# Mutating a nanobody against Echinococcus elongation factor 1

The target was eukaryotic translation elongation factor 1 from Echinococcus.

Target sequence, possibly a single domain: MVSADLETLNILSLENPSLRATNDYEKALTYQYLEWKQKFVGFSGNKANQKSQLTALSEDLMSRVFLTGNSLKGIDIVIARCIEDHLFGMSFDEKEKLCGALRWYTLVQKLYPSLMFVPFQRTKIY

Starting nanobody binder, numbered sequentially along the chain: QVQLQESGGGLVQAGGSLRLSCAASGSISGFLQAGWYRQAPGKQREFVAISRVIFSASAGSVKGRFTISRDNAKNTVYLQMNSLEPEDTAVYYCNVKTRTGSYWGQGTQVTVSA

Co-folded model of the target and the binder:
Amino acid sequence: MVSADLETLNILSLENPSLRATNDYEKALTYQYLEWKQKFVGFSGNKANQKSQLTALSEDLMSRVFLTGNSLKGIDIVIARCIEDHLFGMSFDEKEKLCGALRWYTLVQKLYPSLMFVPFQRTKIY
Amino acid sequence: QVQLQESGGGLVQAGGSLRLSCAASGSISGFLQAGWYRQAPGKQREFVAISRVIFSASAGSVKGRFTISRDNAKNTVYLQMNSLEPEDTAVYYCNVKTRTGSYWGQGTQVTVSA
């Protein structure tokens, strides 16, 4: 599970070296977000716990552009891929509670368009 | 407008323990991230440990020995340092990120003698 994600991160870094974690700080965060992912996936039968985890992730992202800082890294793509279906399936009210995560996801998706587009508009845009 | 004050540094023998504290004052809206960094003479400042909303993380060299924690009621961040080694000798700096910005303390000296 973690080893498959580590291989994905390596592949992403070979395709685009700017996505590679380059220092102890970025590597430590990358590992912790992979552990977060394992817990998130482990609750697949428990939507309340997964919503709570997404809420915490959204709060975590309020102070930063990307997961490790100001630069897009492979871990942003791995986490975005992990949650894209959950975000797509959310109601407008649910999405409003996740503004940090949705702002982050939208930016990651714009920079890595193979990710699913997740609409989030207050129905006021025509 | 956030001031940070570190304390708890000092001289300790190898194998010993210290607990660093970082108390925040001023216009505090809560910690989105708190962290400890260190700088030894002639070296660059390096990451030691951080606490984020959803987890904590630490540098490989201190993993298992150092533990970051916080007391949100006191706006204080701690670093528990166990099994100290001479290589841990450095000035330790607290960093806190809030909704209003990123703030650094002045540092506290930790010296580990053989």

All structures and binding outcomes here were computed rather than measured.

## Candidate 1

The binder mutations S29->R, S56->T and S58->Y left predicted affinity about level. Position 29 made no stable contact with either side chain, while 56 and 58 still only grazed target Q32 and A28, respectively. The backbone of binder G60 gained a hydrogen bond to target D24, without evident benefit. The starting design remained the parent.

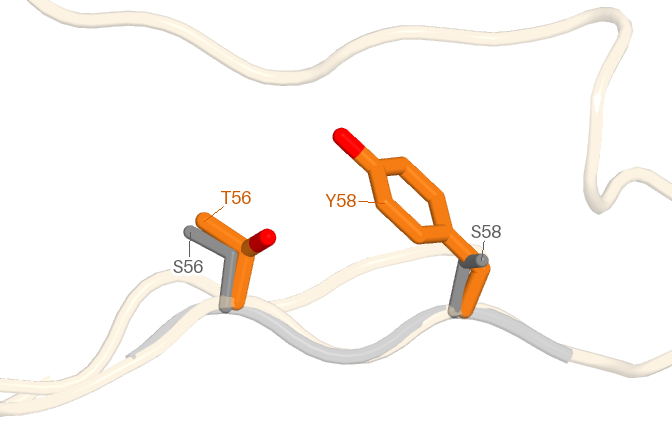
S56->T and S58->Y, with old side chains gray and new ones orange; target residues, blue in close-ups, are too distant to appear. Here and below, any dashes link polar atoms that lie close in one sampled model; some don't hold up in repeat predictions, and the text doesn't count them.

## Candidate 2

L32->I, S56->I and R99->I made the nanobody a weaker predicted binder. In CDR1, I32 rested against target S63 as leucine had, and binder position 56 still skimmed target Q32. In CDR3, position 99 lost its faint contact with target M62. These small differences did not explain the decline, and the parent was kept.

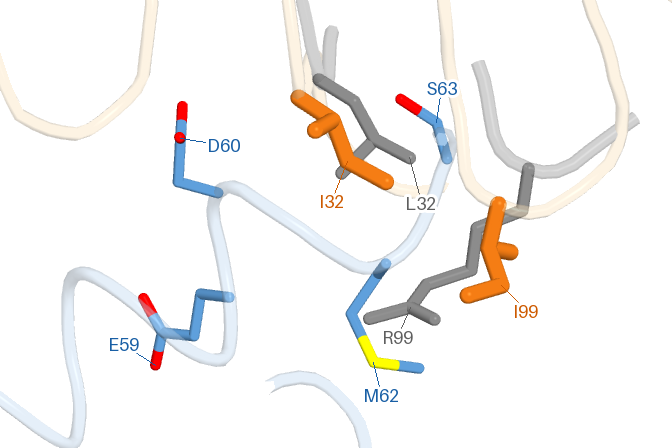
L32->I and R99->I beside target E59, D60, M62 and S63.

## Candidate 3

Introducing I54->A, A57->V and R99->E gave much looser predicted binding, with no reliable placement on the target. In the parent, I54 of CDR2 nestled among target Y33, W36, A56, L57 and D60, all helical residues. Alanine would probably leave that pocket underfilled, although the mutations near target A28 and M62 may also have contributed.

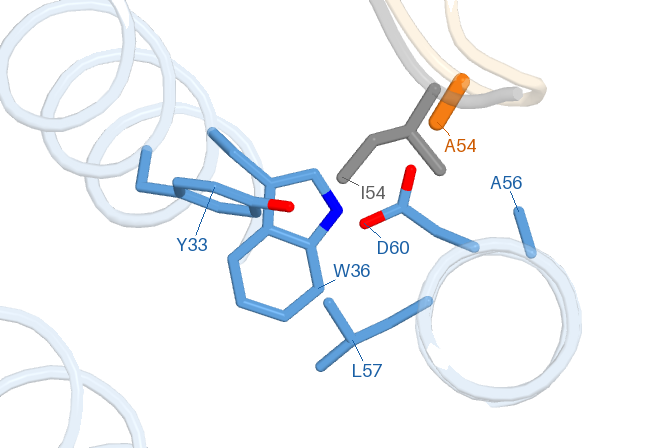
I54->A overlaid on the parent's pose, with target Y33, W36, A56, L57 and D60.

## Candidate 4

Next came V53->I, I54->L and S56->T, which improved modelled binding. The larger I53 kept its contacts with target E59 and D60 and also reached A56. Binder L54 filled the same pocket as isoleucine, and T56 stayed peripheral. Elsewhere, the binder's G60 backbone gained a hydrogen bond to target D24, while its F47 and I50 lost contact with target D24 and L29, respectively. A closer hydrophobic fit may have helped, but no mutation was tested alone. This candidate became the parent.

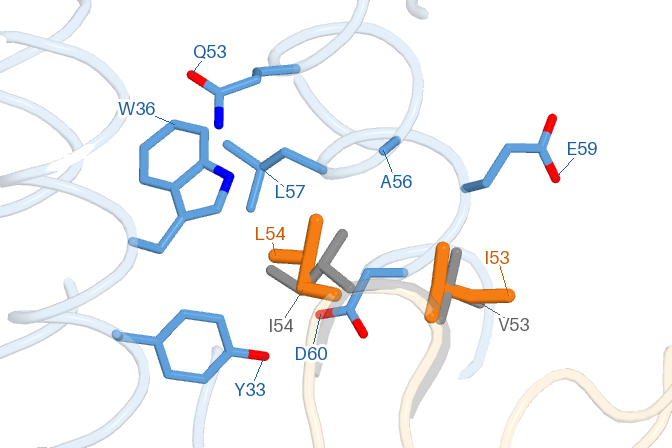
I54->L and V53->I among target Y33, W36, A56, L57, E59 and D60.

## Candidate 5

The effect of L54->T, F55->G and A57->E was a large fall in predicted binding, and no dependable complex emerged. Binder F55 had lain against target L29, Q32 and Y33. Glycine removed that ring, threonine made the pocket residue smaller and more polar, and glutamate put a charge where alanine had met target A28. Each could plausibly disrupt nonpolar packing.

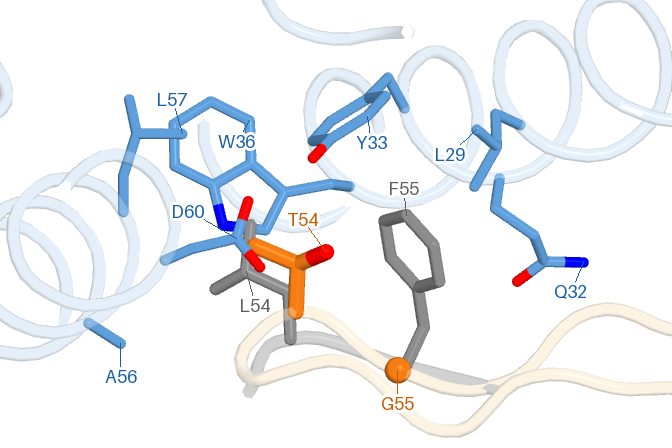
L54->T and F55->G overlaid on the parent's pose, near target L29, Q32, Y33 and W36.

## Candidate 6

With L54->Q, F55->Y and K97->N, the binder was predicted to hold the target far less firmly and could not be placed with confidence. Its K97 had no lasting contact to lose, so the likelier cause lay in CDR2. Burying an amide or hydroxyl is costly unless it finds a hydrogen-bond partner.

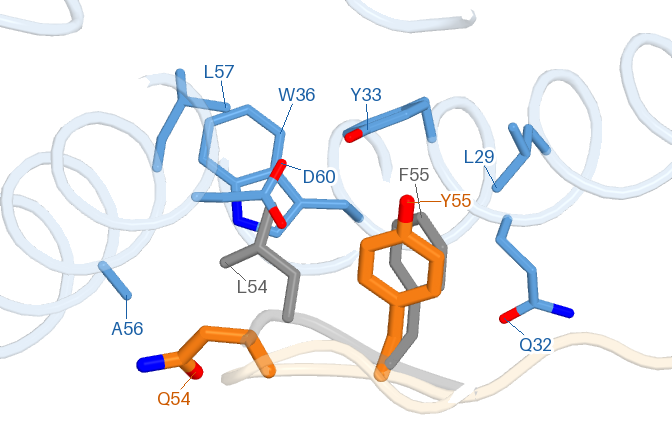
L54->Q and F55->Y superimposed on the parent's pose, with target L29, Y33, W36 and L57.

## Candidate 7

For I53->F, F55->Y and K97->H, predicted affinity was sharply down, and the binding geometry was uncertain. A ring at 53 may have been too bulky beside target A56, E59 and D60. Tyrosine at 55 had again accompanied a large loss, this time with binder L54 intact, but its own effect was not isolated.

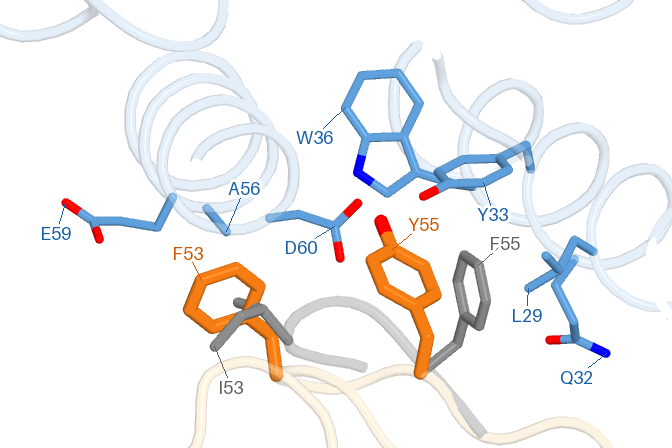
F55->Y and I53->F overlaid on the parent's pose, near target L29, Y33, E59 and D60.

## Candidate 8

L54->T, F55->G and S58->Y left a far weaker binder in the predictions. T54 stayed in the pocket and formed hydrogen bonds with target Q32 and D60. However, G55 lost the ring's packing and merely brushed target Q32, while binder Y58 remained marginal. Binder I53 also lost contact with target D60, and binder G60 its bond to target D24. The new polar contacts apparently could not repay these losses.

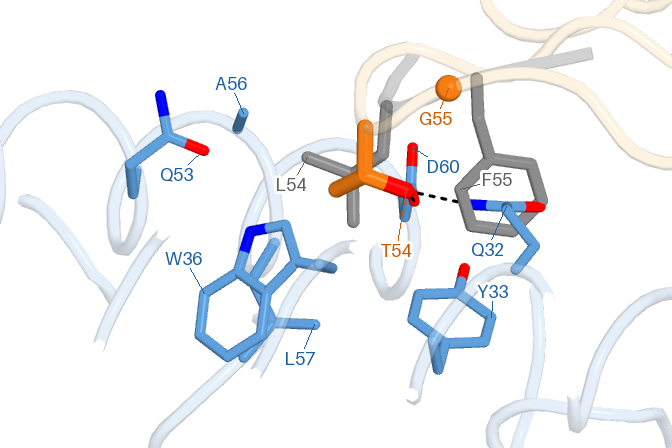
L54->T and F55->G with target Q32, Y33, W36 and D60.

## Candidate 9

When Q33->V, L54->S and R99->Y were introduced, computed binding loosened greatly, leaving no trustworthy pose. Binder Q33 and R99 had made only light contacts in the parent. Suspicion therefore fell mainly on serine, which is small and polar for a pocket lined by target Y33, W36 and L57.

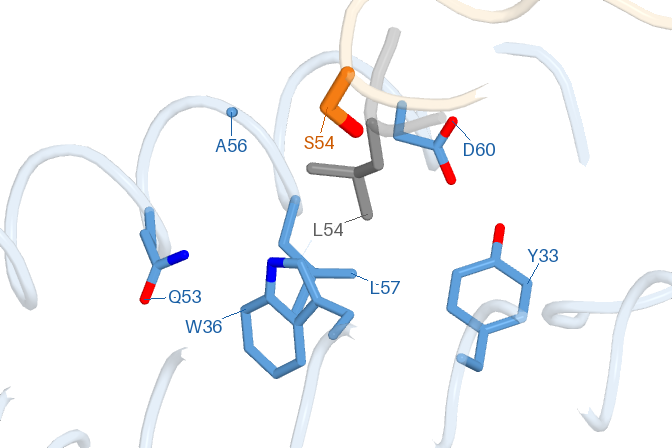
L54->S mapped onto the parent's pose, among target Y33, W36, A56, L57 and D60.

## Candidate 10

This candidate carried L32->N, L54->V and F55->L, which strengthened predicted binding. Where leucine had only grazed the surface, N32 hydrogen-bonded to the backbone of target E59 and leaned on S63. V54 lost contact with target Y33 but gained a backbone hydrogen bond to target D60. L55 kept target Q32 and Y33 while losing L29.

Elsewhere, binder Q33 bonded to target Y25, and framework residues F47 and I50 regained their lost contacts. Smaller side chains at 54 and 55 thus seemed tolerable when both were still substantial and hydrophobic. All three mutations were carried forward.

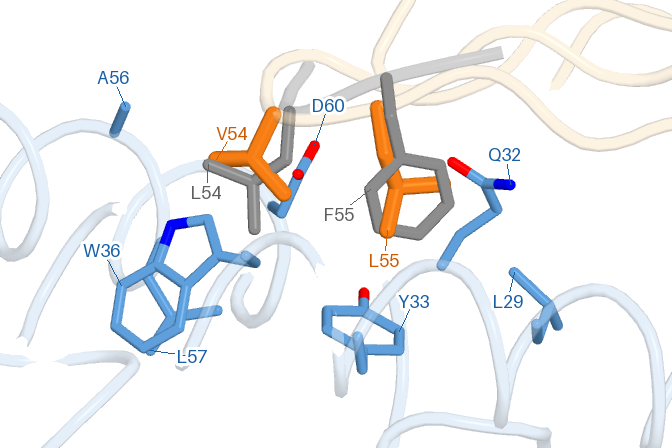
L54->V and F55->L beside target L29, Q32, Y33, W36 and D60.

## Candidate 11

After V54->L, L55->Q and A57->P, modelled engagement fell far below the parent's, with no convincing bound arrangement. Leucine had already been accommodated at 54, which pointed toward the other mutations. Glutamine brought a polar group toward target Y33, and proline may have distorted CDR2 near target A28.

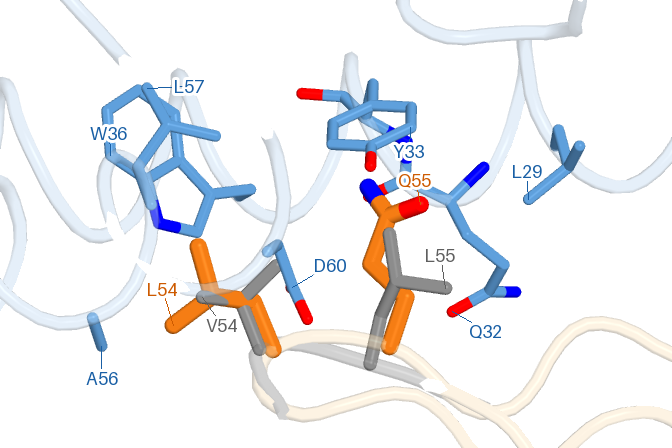
V54->L and L55->Q overlaid on the parent's pose, with target L29, Q32, Y33 and W36.

## Candidate 12

With Q33->R, V54->T and R99->Y, the binder's predicted grip was much weaker and its placement unreliable. In the parent, Q33 hydrogen-bonded to target Y25 and R64, and binder R99 formed a salt bridge with target E59. Arginine at 33 might repel target R64, and tyrosine could not preserve the bridge. Threonine resembles valine in shape but would bring a hydroxyl into the pocket.

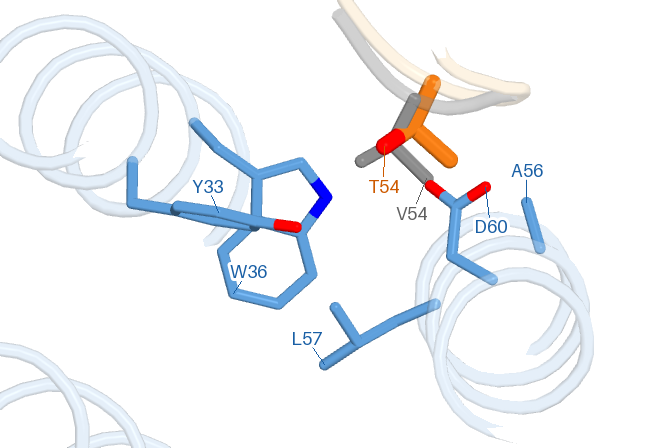
V54->T superimposed on the parent's pose, among target Y33, W36, A56, L57 and D60.

## Candidate 13

For I53->L, V54->S and L55->A, computed affinity dropped steeply. The binder adopted a different pose, in which positions 53 and 54 had no stable contacts and A55 met target F88 instead of Q32 and Y33. Shrinking two adjacent hydrophobic residues probably removed the anchor for the original site.

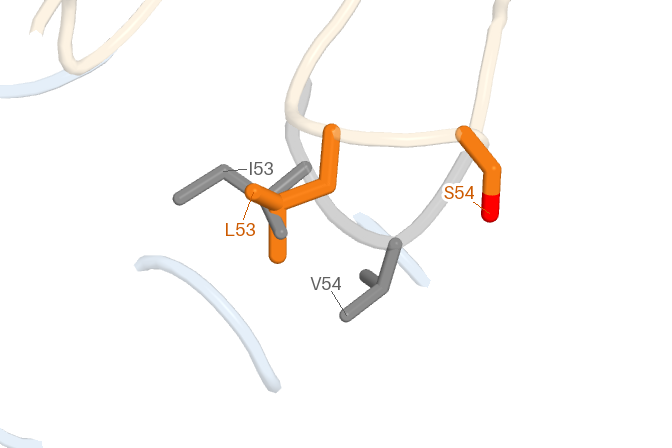
V54->S and I53->L, with the parent laid onto the new pose and no target residue near enough to draw.

## Candidate 14

V54->L, L55->F and K97->E produced a stronger predicted binder. L54 and F55 recovered their contacts with target Y33 and L29, respectively. In CDR3, E97 formed a salt bridge with R64 in a target loop, where lysine had found no partner. Binder Q33 lost its bond to that arginine, and binder I53 lost its contact with target A56 and its backbone bond to D60.

This candidate became the parent. It differed from candidate 4 only by N32 and E97, which supported the value of that pair.

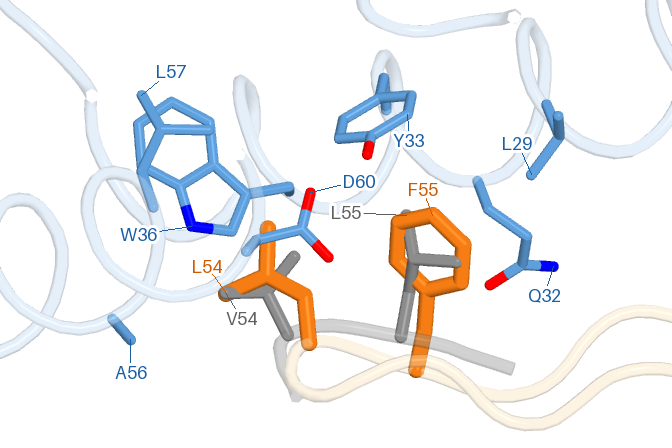
V54->L and L55->F against target L29, Q32, Y33, W36 and L57.

## Candidate 15

Introducing I50->R, S58->N and T98->D loosened predicted binding drastically, and no credible pose was found. Binder I50 had rested on target Y25, whereas S58 and T98 scarcely reached the target. A long, charged arginine may have fitted poorly at 50, though the cause remained unresolved.

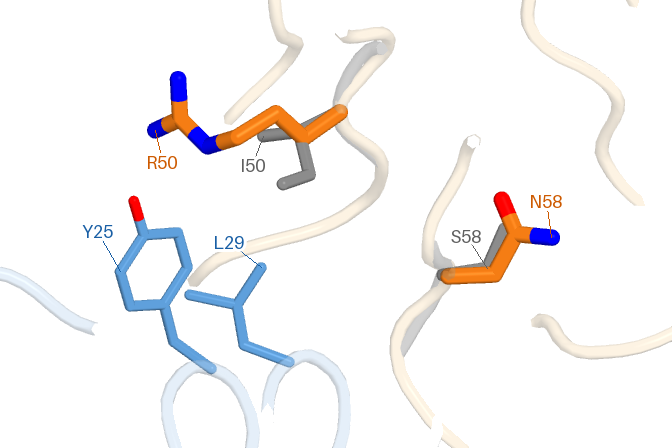
I50->R and S58->N overlaid on the parent's pose, with target Y25 and L29.

## Candidate 16

Then came R52->Y, L54->E and R99->H, which greatly worsened modelled binding and left the pose undetermined. Binder R52 had hydrogen-bonded to target Y25, Y33 and the L67 backbone, despite the nearby positive charge of target R64. Tyrosine was unlikely to reproduce that network. Glutamate at 54 would bury a charge beside target D60, and histidine at 99 probably forfeited the bridge to target E59.

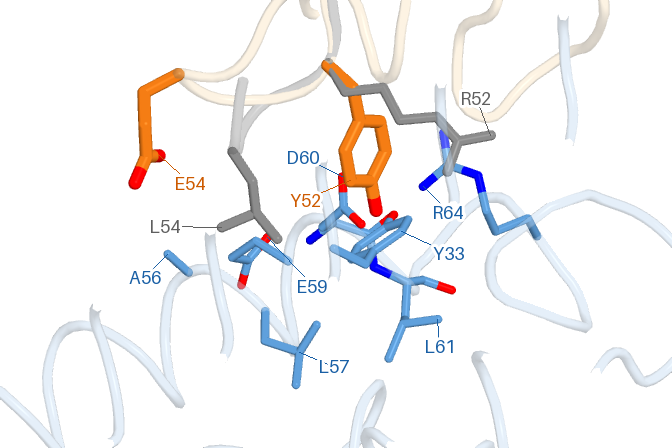
R52->Y and L54->E mapped onto the parent's pose, near target Y33, L57, D60 and R64.

## Candidate 17

The effect of F55->I, E97->K and R99->N was reduced predicted binding. I55 still met target Q32 and Y33 but no longer L29. Both CDR3 salt bridges vanished, as did the bond from binder N32 to target E59, and new backbone bonds from binder I53 and L54 to target D60 did not compensate. Since leucine had been tolerated at 55, the lost charge pairs were a plausible cause.

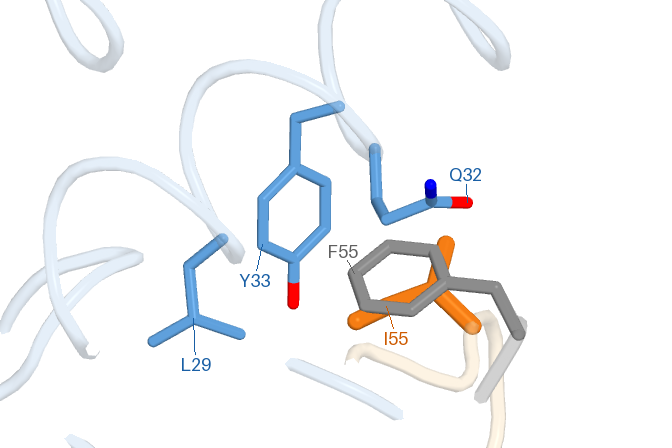
F55->I beside target L29, Q32 and Y33.

## Candidate 18

With L54->T, A57->V and R99->F, the binder was expected to hold less firmly. T54 hydrogen-bonded to target D60 but lost contact with Y33 and L57, and binder V57 met target Q32 instead of A28. F99 gave up the bridge to target E59, and binder R52 lost its bond to target Y25. Despite some gains elsewhere, polar bonding in the pocket again seemed insufficient compensation.

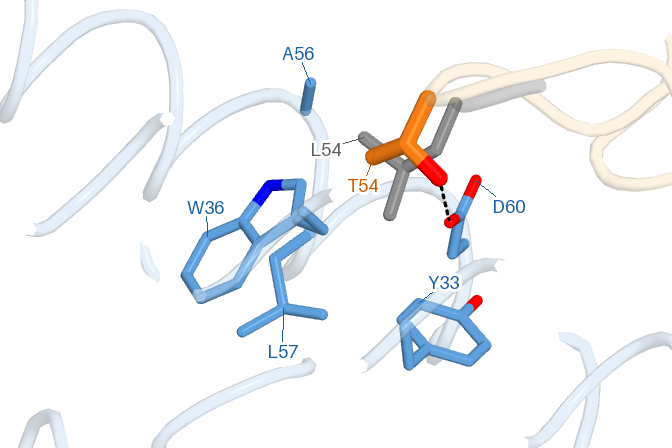
L54->T among target Y33, W36, A56, L57 and D60.

## Candidate 19

For I50->A, A57->L and S58->W, predicted affinity went down. Binder L57 extended its reach from target A28 to Y25 and L29, but binder A50 lost target Y25, and W58 hardly engaged. Framework F47 also lost contact with target D24 and A28. Added bulk at 57 apparently could not replace the neighbouring packing, and the parent was retained.

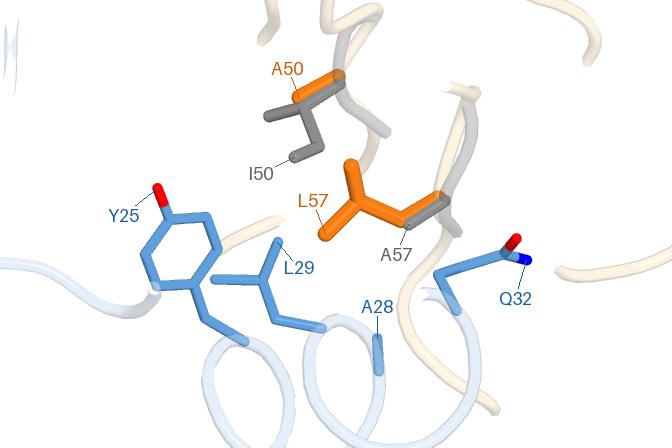
A57->L and I50->A near target Y25, A28, L29 and Q32.

## What this target wants from a binder

Candidate 14 was the best design and was predicted to bind far better than the start. Its net mutations were L32->N, V53->I, I54->L, S56->T and K97->E.

Final sequence: QVQLQESGGGLVQAGGSLRLSCAASGSISGFNQAGWYRQAPGKQREFVAISRILFTASAGSVKGRFTISRDNAKNTVYLQMNSLEPEDTAVYYCNVETRTGSYWGQGTQVTVSA

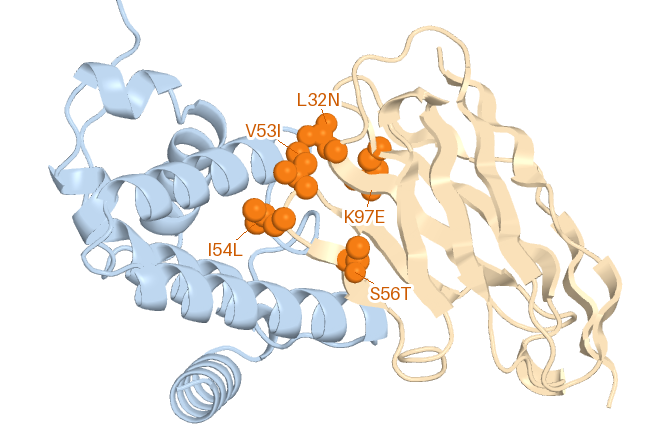
The final complex, with the target pale blue, the binder pale orange and side chains that differ from the start as orange spheres.

Because mutations came in groups, individual preferences were inferences. The predictions favored a hydrophobic CDR2 against the target's helices: isoleucine at 53, leucine or valine at 54 in the pocket around target W36 and L57, and phenylalanine or leucine at 55 against target Q32 and Y33. Every improved binder also kept the hydrogen-bonding R52, along with F47, I50 and the small A57 near target Y25 and A28.

Around that core, the predictions favored matched polar partners: binder N32 for the backbone of target E59, binder Q33 for target Y25, binder E97 for target R64, and binder R99 for target E59. They disfavored designs with tiny or polar residues at 54 or 55, even when new hydrogen bonds formed, and designs that gave up the CDR3 salt bridges. Extra bulk at binder positions 56 and 58 added little contact and no clear predicted benefit.